# Substitutions in an antibody Fv modelled against rubrerythrin

## Target and starting design

The target was a rubrerythrin from the Terrabacteria group, and the sequence used may represent a single domain of the protein.

Target sequence: MSTARNSVDKKLLEILEEAIEREQLSQQRYALGASLAIDPEVKEMFLRLVEDEMNHERILRGRLVALKERQGS

The site lay on helices. Gln24, Gln27, Gln28 and Ala31 formed one stretch, and a longer one ran from Glu44 to Arg61, placing nonpolar Leu47, Val50 and Met54 among acidic and basic side chains.

Starting Fv: VH: EVQLQESGPSLVKPSQTLSLTCSVTGDSSIFAKWNWIRKFPGNKLEYMGYILYLGVTAYNPSLESRISITRDTSKNQYYLQLNSVTTEDTATYFCAREDMERGFDYWGQGTTLTVSS VL: QAVVTQESALTTSPGETVTLTCRSSTGAVTTDNKANWVQEKPDHLFTGLIGGTSNRIPGVPARFSGSLIGDKAALTITGAQTEDEAIYFCALKYSVLWVFGGGTKLTVL

Here is the predicted structure of the unmutated complex.
Amino acid sequence: MSTARNSVDKKLLEILEEAIEREQLSQQRYALGASLAIDPEVKEMFLRLVEDEMNHERILRGRLVALKERQGS
Amino acid sequence: EVQLQESGPSLVKPSQTLSLTCSVTGDSSIFAKWNWIRKFPGNKLEYMGYILYLGVTAYNPSLESRISITRDTSKNQYYLQLNSVTTEDTATYFCAREDMERGFDYWGQGTTLTVSS
Amino acid sequence: QAVVTQESALTTSPGETVTLTCRSSTGAVTTDNKANWVQEKPDHLFTGLIGGTSNRIPGVPARFSGSLIGDKAALTITGAQTEDEAIYFCALKYSVLWVFGGGTKLTVL
């Protein structure tokens, strides 16, 4: 039971770390979109998307910290 | 504990460029937004714009042709540049940290700029 | 383009409940506007009170609360104290940028 749980927790950490990296990449892409946009509505859309992905990253990092504390505790 | 402090000149001549620095201590959150706000004589506030840790900026449309916000993350400093100033730009300038859930949670003490010949 | 409107002045007494309001020219204020309330005391001392409509910033006294009332954002001070005499600004977020109201001067007599 605990050995199987540790293996599942390691996989969850990998998934969370990958998700965080994807959110960071999305932020960079949307930031580029905002910098290239000439139409103010398109620029505004990309700026909102940057904020959304920042919030997603914040949430994911909170979960990652919580999972690591459970494991290292 | 987060502290913000604005610095820069107190007097600038018309047509010159205003340059201000916001120095931040006690926090390096990559999720905060770093805002510039000014208070005019007569107690009116104007939101000027923000910069993210990533370097993304957004500006009040009324200032977009003249404003630039930049940062140096290694110094934890944020910069405001306002070109072609007039006496109407006379104000006290503030930097403020914006938390994604709680809004403007930390403010600098402000720096007063007079534009006069 | 949006205009944010606040009462110019309000007077209350210690121990009373007072409500300051924040109106948007574009329509009803919603949680998307993430209403923010800040207090200004003499010598340009700005202190954040409420963000995200109702989230009290840590360290802010519990007598301060934020809400939506009708079409407006509201800051309620339950049991006003003499040190609450200040100017109170609201800010509403429109997409990614903020617009500040004109401020309400609260007098506590």

Heavy- and light-chain residues carry the prefixes H: and L:, and target residues have none. Numbering is sequential along each chain rather than following an antibody scheme. All structures and effects on binding came from computation, not experiment. Each design was made from, and compared with, the best one so far, termed the template.

## Design 1: L:Y94H

L:Tyr94, in CDR-L3, only grazed Glu44. The predicted affinity of L:Y94H showed essentially no departure from the template, which was retained. Histidine made no persistent contact with the target, suggesting that neither ring contributed much at this peripheral position.

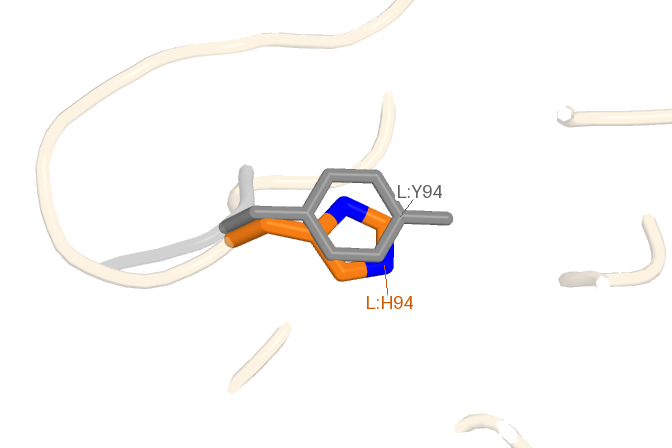
The L:Y94H site, with no target residue near enough to draw; close-ups show the old side chain in gray, the new one in orange and target residues in blue. The close-ups each come from a single predicted structure, whose polar contacts are dashed; only those that persist from model to model count as bonds in the text.

## Design 2: H:F31L

H:Phe31, in CDR-H1, lay against Glu57, Arg58 and Arg61. After H:F31L, the binder was predicted to bind more loosely, and the substitution was dropped. Leucine met Met54, Glu57 and Arg58 but no longer rested on Arg61, while L:Val96 gained contact with Glu51. A broad aromatic ring probably covered the aliphatic stems of these charged residues better than a smaller, branched side chain.

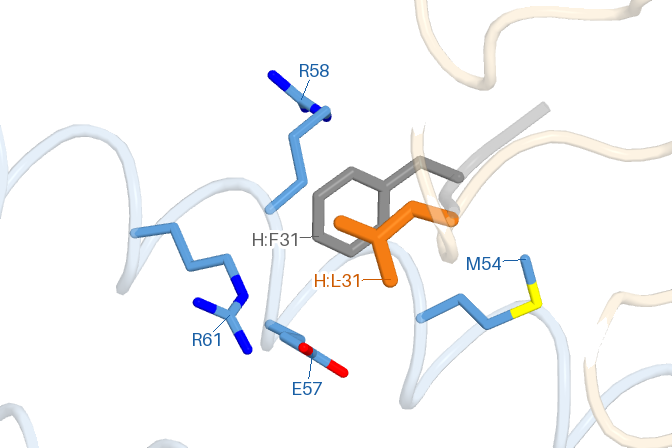
H:F31L with Met54, Glu57, Arg58 and Arg61.

## Design 3: H:I30T/H:Y53F/L:L97R

H:Ile30, in CDR-H1, brushed Met54 and Glu57, whereas H:Tyr53 in CDR-H2 and L:Leu97 in CDR-L3 had no lasting target contact. With H:I30T/H:Y53F/L:L97R, the binder ranked above the template in predicted affinity and replaced it.

H:Thr30 kept a marginal contact with Met54, H:Phe53 remained off the target, and L:Arg97 formed a salt bridge with Glu44. Pairing a positive charge with this carboxylate was a plausible source of the gain, although the design could not separate the three substitutions.

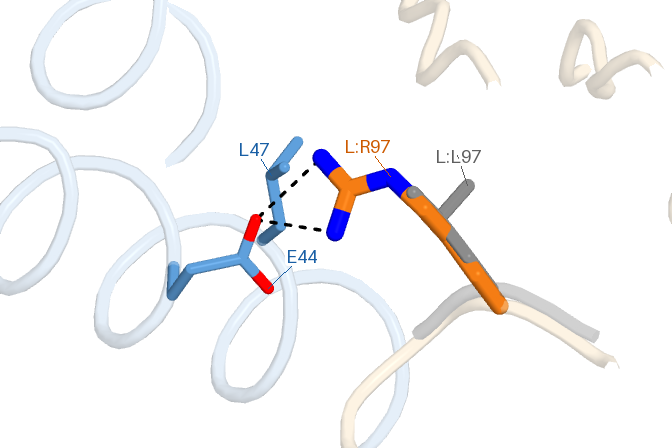
L:L97R with Glu44 and Leu47.

## Design 4: L:S95N

L:Ser95, in CDR-L3, hydrogen-bonded to Glu44 and Arg48 and rested against the latter. Where L:S95N was made, modelled affinity slipped, so serine was kept. Asparagine contacted both residues and bonded to the side chain and backbone of Glu44, but lost the hydrogen bond to Arg48. H:Tyr50 also gained a bond to Glu51. The compact serine hydroxyl, able to donate and accept, may have bridged the oppositely charged pair better than the larger amide.

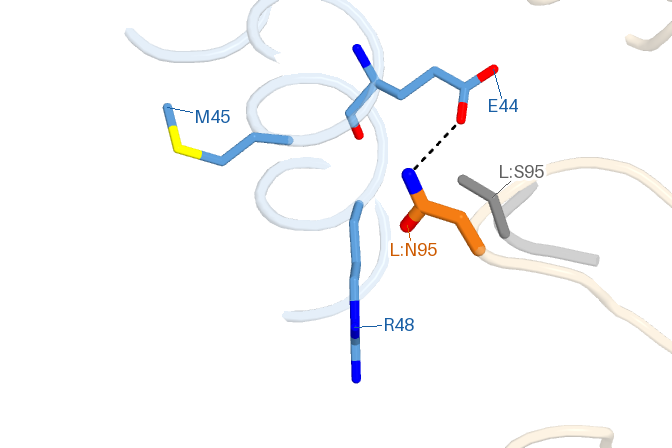
L:S95N with Glu44, Met45 and Arg48.

## Design 5: H:K33N

H:Lys33, in CDR-H1, lay along Glu51 and formed a salt bridge with it. The predicted affinity of H:K33N declined from that of the template, and the design was set aside.

Asparagine offered Glu51 a neutral hydrogen bond, as did H:Tyr50. Nearby, H:Leu52 shifted from Met54 to Val50, H:Phe53 settled on Met54, and H:Met100 lost contact with Asn55. Hydrogen bonds apparently could not replace the charge and reach of lysine at this central carboxylate.

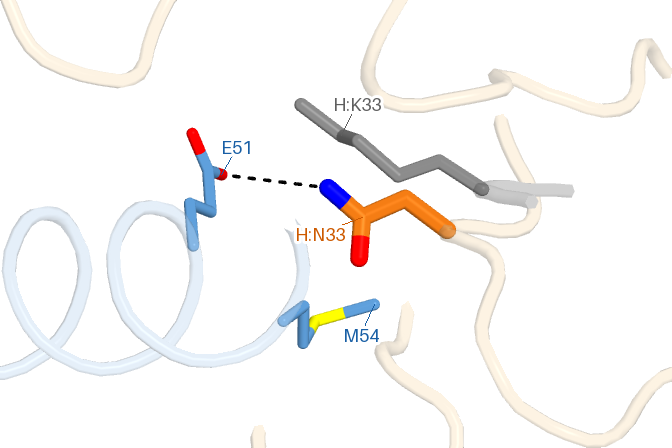
H:K33N with Glu51 and Met54.

## Design 6: L:R97K

L:Arg97 formed a salt bridge with Glu44. After L:R97K, the binder was expected to bind less tightly, and arginine was retained. Lysine carried the same charge but made only glancing contact with Glu44. Positive charge alone therefore seemed insufficient, and the longer reach and forked guanidinium group of arginine probably mattered.

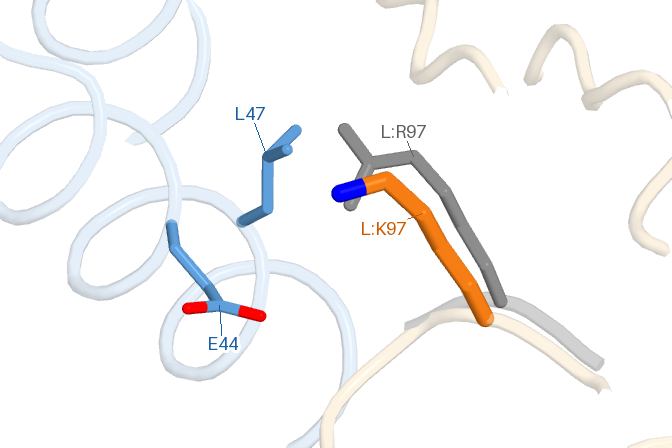
L:R97K with Glu44 and Leu47.

## Design 7: H:A58D

H:Ala58, in CDR-H2, sat at the edge of contact with Leu47. With H:A58D, the binder ranked below the template in predicted affinity and was not carried forward. Aspartate pressed more closely against Leu47, but a carboxylate beside a nonpolar side chain gives up water without gaining a polar partner. That cost may have outweighed the added contact.

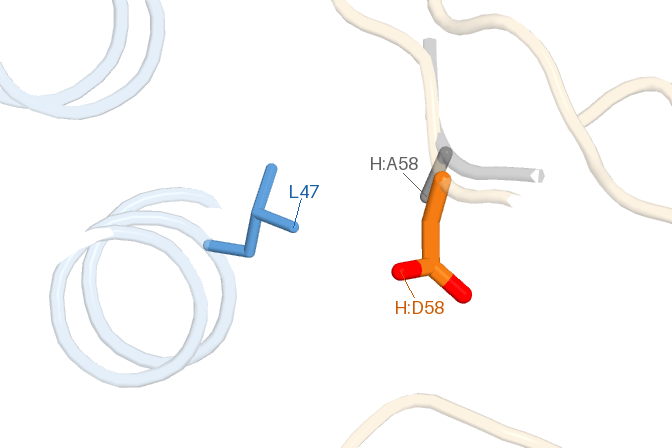
H:A58D with Leu47.

## Design 8: H:F31G/H:L52M/L:R97D

H:Phe31 covered Glu57, Arg58 and Arg61, H:Leu52 in CDR-H2 rested on Met54, and L:Arg97 paired with Glu44. Where H:F31G/H:L52M/L:R97D was introduced, computed affinity fell steeply, and the template stood.

The complex could not be modelled reliably, so no new contacts were assigned. Glycine removed the aromatic ring, and aspartate would have faced Glu44 with a like charge. Either could have been damaging, and the effect of methionine remained unknown.

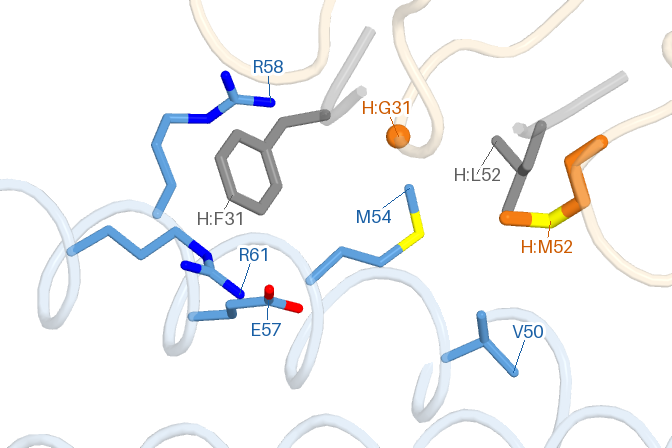
H:F31G/H:L52M with Val50, Met54, Glu57, Arg58 and Arg61.

## Design 9: L:R97P

The template again supplied L:Arg97, ion-paired with Glu44. The predicted affinity of L:R97P showed a large decline, and the design was discarded. No dependable binding arrangement emerged. Lysine had also lost the salt bridge, with a milder penalty, so proline may additionally have distorted the CDR-L3 backbone that positioned L:Ser95 and L:Val96.

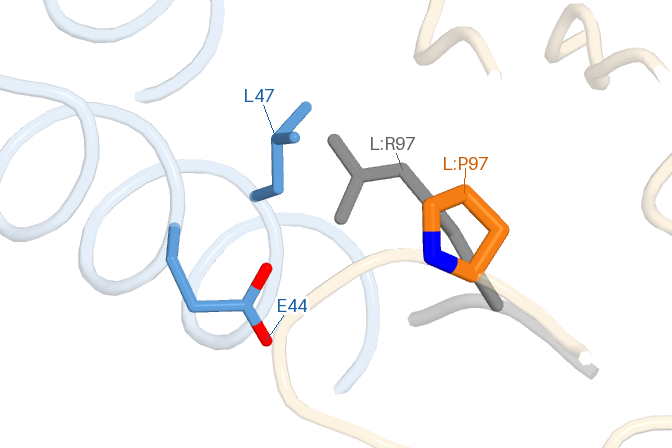
L:R97P with Glu44 and Leu47.

## Design 10: L:R97H

This substitution also replaced L:Arg97, the salt-bridge partner of Glu44. After L:R97H, binding was predicted to weaken, leaving the template unchanged. Histidine hydrogen-bonded to Glu44, and H:Tyr50 gained a bond to Glu51. Being shorter and mostly neutral, histidine was probably a poorer partner for the carboxylate. Together, the variants suggested that this position needed both charge and suitable geometry.

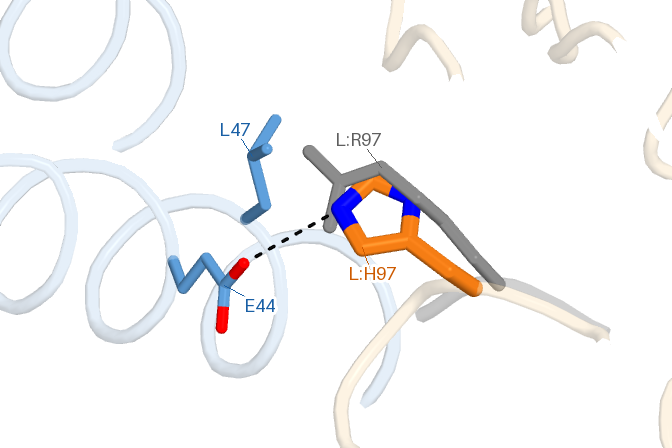
L:R97H with Glu44 and Leu47.

## Design 11: H:A32Y/H:T57F

H:Ala32, in CDR-H1, made no sustained target contact, and H:Thr57, in CDR-H2, skimmed Leu47. With H:A32Y/H:T57F, the binder ranked above the template in modelled affinity and became the new template.

Neither ring engaged the target closely: H:Tyr32 brushed Met54, and H:Phe57 remained marginal to Leu47. However, H:Thr30 now hydrogen-bonded to Glu57. The larger side chains may have acted indirectly by adjusting the loops, but the gain could not be assigned to either one.

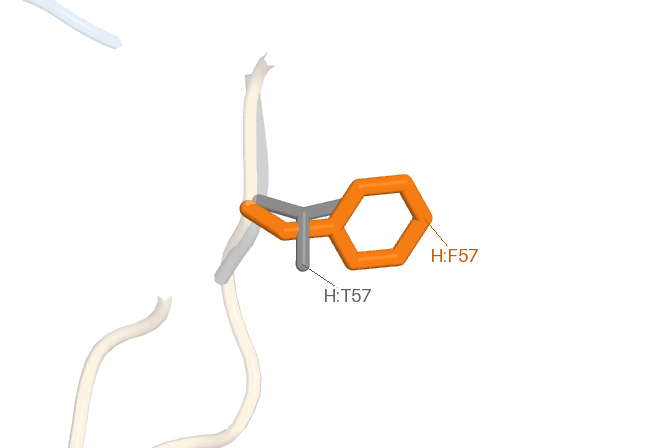
H:T57F, with no target residue near enough to draw.

## Design 12: H:T30S/H:E101R

H:Thr30 hydrogen-bonded to Glu57, and H:Glu101, in CDR-H3, lay against Arg58 in a salt bridge. Where H:T30S/H:E101R was made, predicted affinity was roughly preserved, and the existing template was kept.

H:Ser30 had only faint contacts with Gln24, Met54 and Glu57. H:Arg101 still lay against Arg58, now bringing like charges together. The contacts did not explain this tolerance. The lost bonds may have been worth little when exposed to water, or the substitutions may have offset each other.

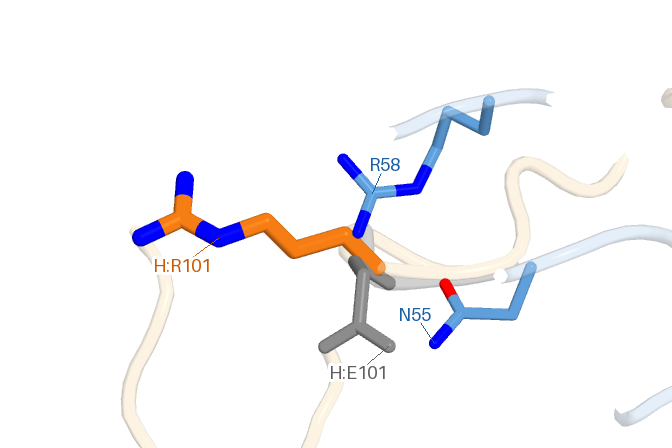
H:E101R with Asn55 and Arg58.

## Design 13: H:Y50S

H:Tyr50, in CDR-H2, lightly touched Leu47 and Glu51. The computed affinity of H:Y50S declined relative to the template, so tyrosine stayed. Serine made no stable target contact, and H:Leu52 gained contact with Val50. Despite its sparse contacts, the tyrosine ring may have filled space and supported neighbouring binder side chains.

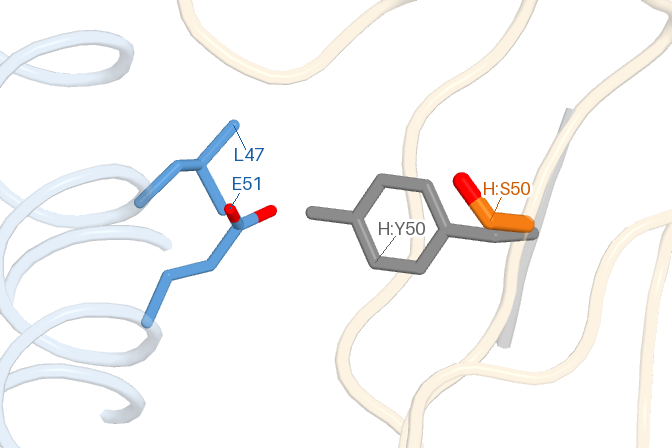
H:Y50S with Leu47 and Glu51.

## Design 14: H:F31D/H:Y50M/H:E101Q

In this template, H:Phe31 lay across Met54, Glu57, Arg58 and Arg61. H:Tyr50 bordered Leu47 and Glu51, and H:Glu101 paired with Arg58. After H:F31D/H:Y50M/H:E101Q, the binder was predicted to bind far more loosely and was not retained.

Its placement on the target was too uncertain to assign contacts. Aspartate would have exchanged a broad nonpolar surface for a negative charge near Glu57, and methionine removed another ring. Both were plausible causes, given the earlier results at these positions, but none of the three substitutions was isolated.

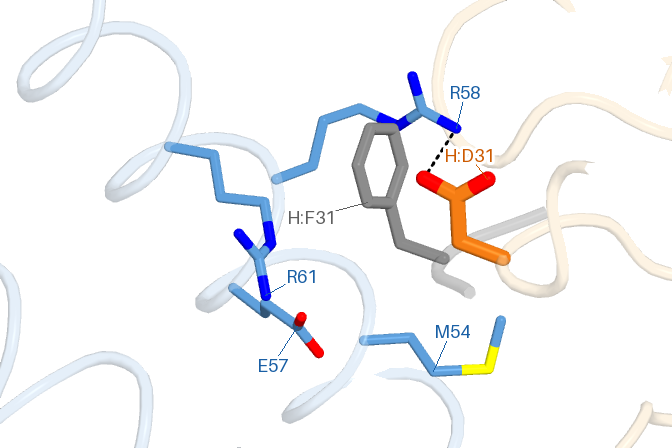
H:F31D with Met54, Glu57, Arg58 and Arg61.

## Design 15: H:L52I

H:Leu52 rested on Met54. With H:L52I, the binder ranked above the template in predicted affinity, and the substitution was adopted. Isoleucine met the same residue, so the contacts alone did not account for the gain. Its branch nearer the backbone may have fitted Met54 more snugly or steadied CDR-H2.

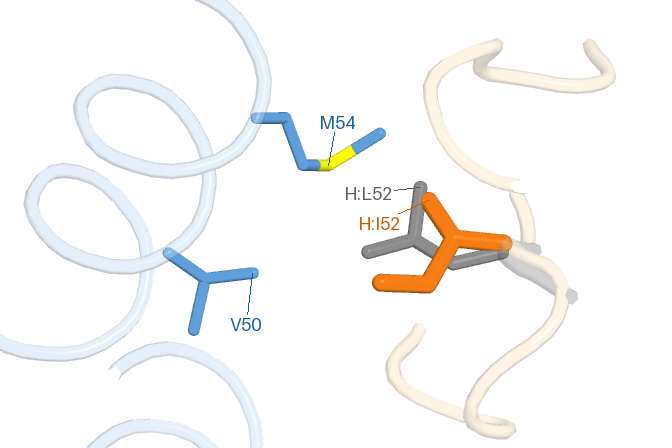
H:L52I with Val50 and Met54.

## Best design

Design 15 was the best overall, carrying H:I30T/H:A32Y/H:L52I/H:Y53F/H:T57F/L:L97R. Its predicted binding was far better than that of the starting Fv, although confidence in the modelled interface was only moderate.

Final Fv: VH: EVQLQESGPSLVKPSQTLSLTCSVTGDSSTFYKWNWIRKFPGNKLEYMGYIIFLGVFAYNPSLESRISITRDTSKNQYYLQLNSVTTEDTATYFCAREDMERGFDYWGQGTTLTVSS VL: QAVVTQESALTTSPGETVTLTCRSSTGAVTTDNKANWVQEKPDHLFTGLIGGTSNRIPGVPARFSGSLIGDKAALTITGAQTEDEAIYFCALKYSVRWVFGGGTKLTVL

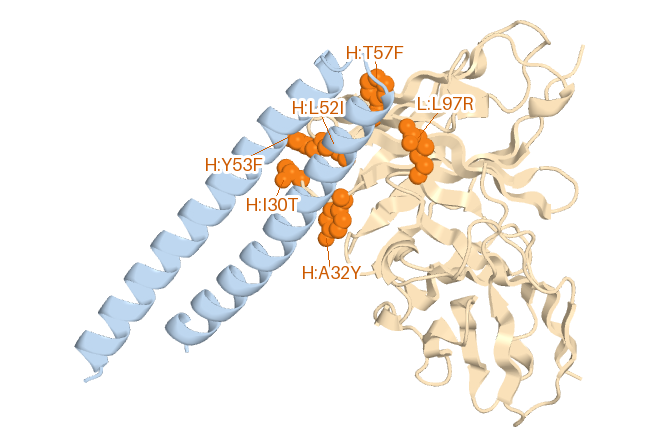
The final complex, with the target in pale blue, the binder in pale orange and side chains that differ from the start as orange spheres.

## What the predictions favored at this site

The predictions favored long, positively charged partners for the target's glutamates: H:Lys33 at Glu51 and specifically arginine at L:97 for Glu44, with the small hydroxyl of L:Ser95 linking Glu44 and Arg48. L:Lys93 also paired with Glu51 but was never varied. Nor was H:Glu98, whose like charge lay near Glu51 in the final model.

For packing, they favored aromatic H:Phe31 across Met54, Glu57, Arg58 and Arg61, isoleucine over leucine at H:52 against Met54, and tyrosine over serine at H:50. Untested nonpolar contacts extended this surface: H:Leu54 on Gln27 and Gln28, H:Val56 on Ala31, H:Met100 on Met54 and Asn55, and L:Val96 on Leu47, Arg48 and Glu51. H:Tyr32 and H:Phe57 were favored as a pair, while L:94 and, jointly, H:30 and H:101 tolerated the replacements tried.

The predictions disfavored shrinking the rings at H:31 or H:50, trading the H:Lys33 or L:Arg97 salt bridge for a hydrogen bond, enlarging L:Ser95 to asparagine, placing a carboxylate against Leu47, and putting proline at L:97.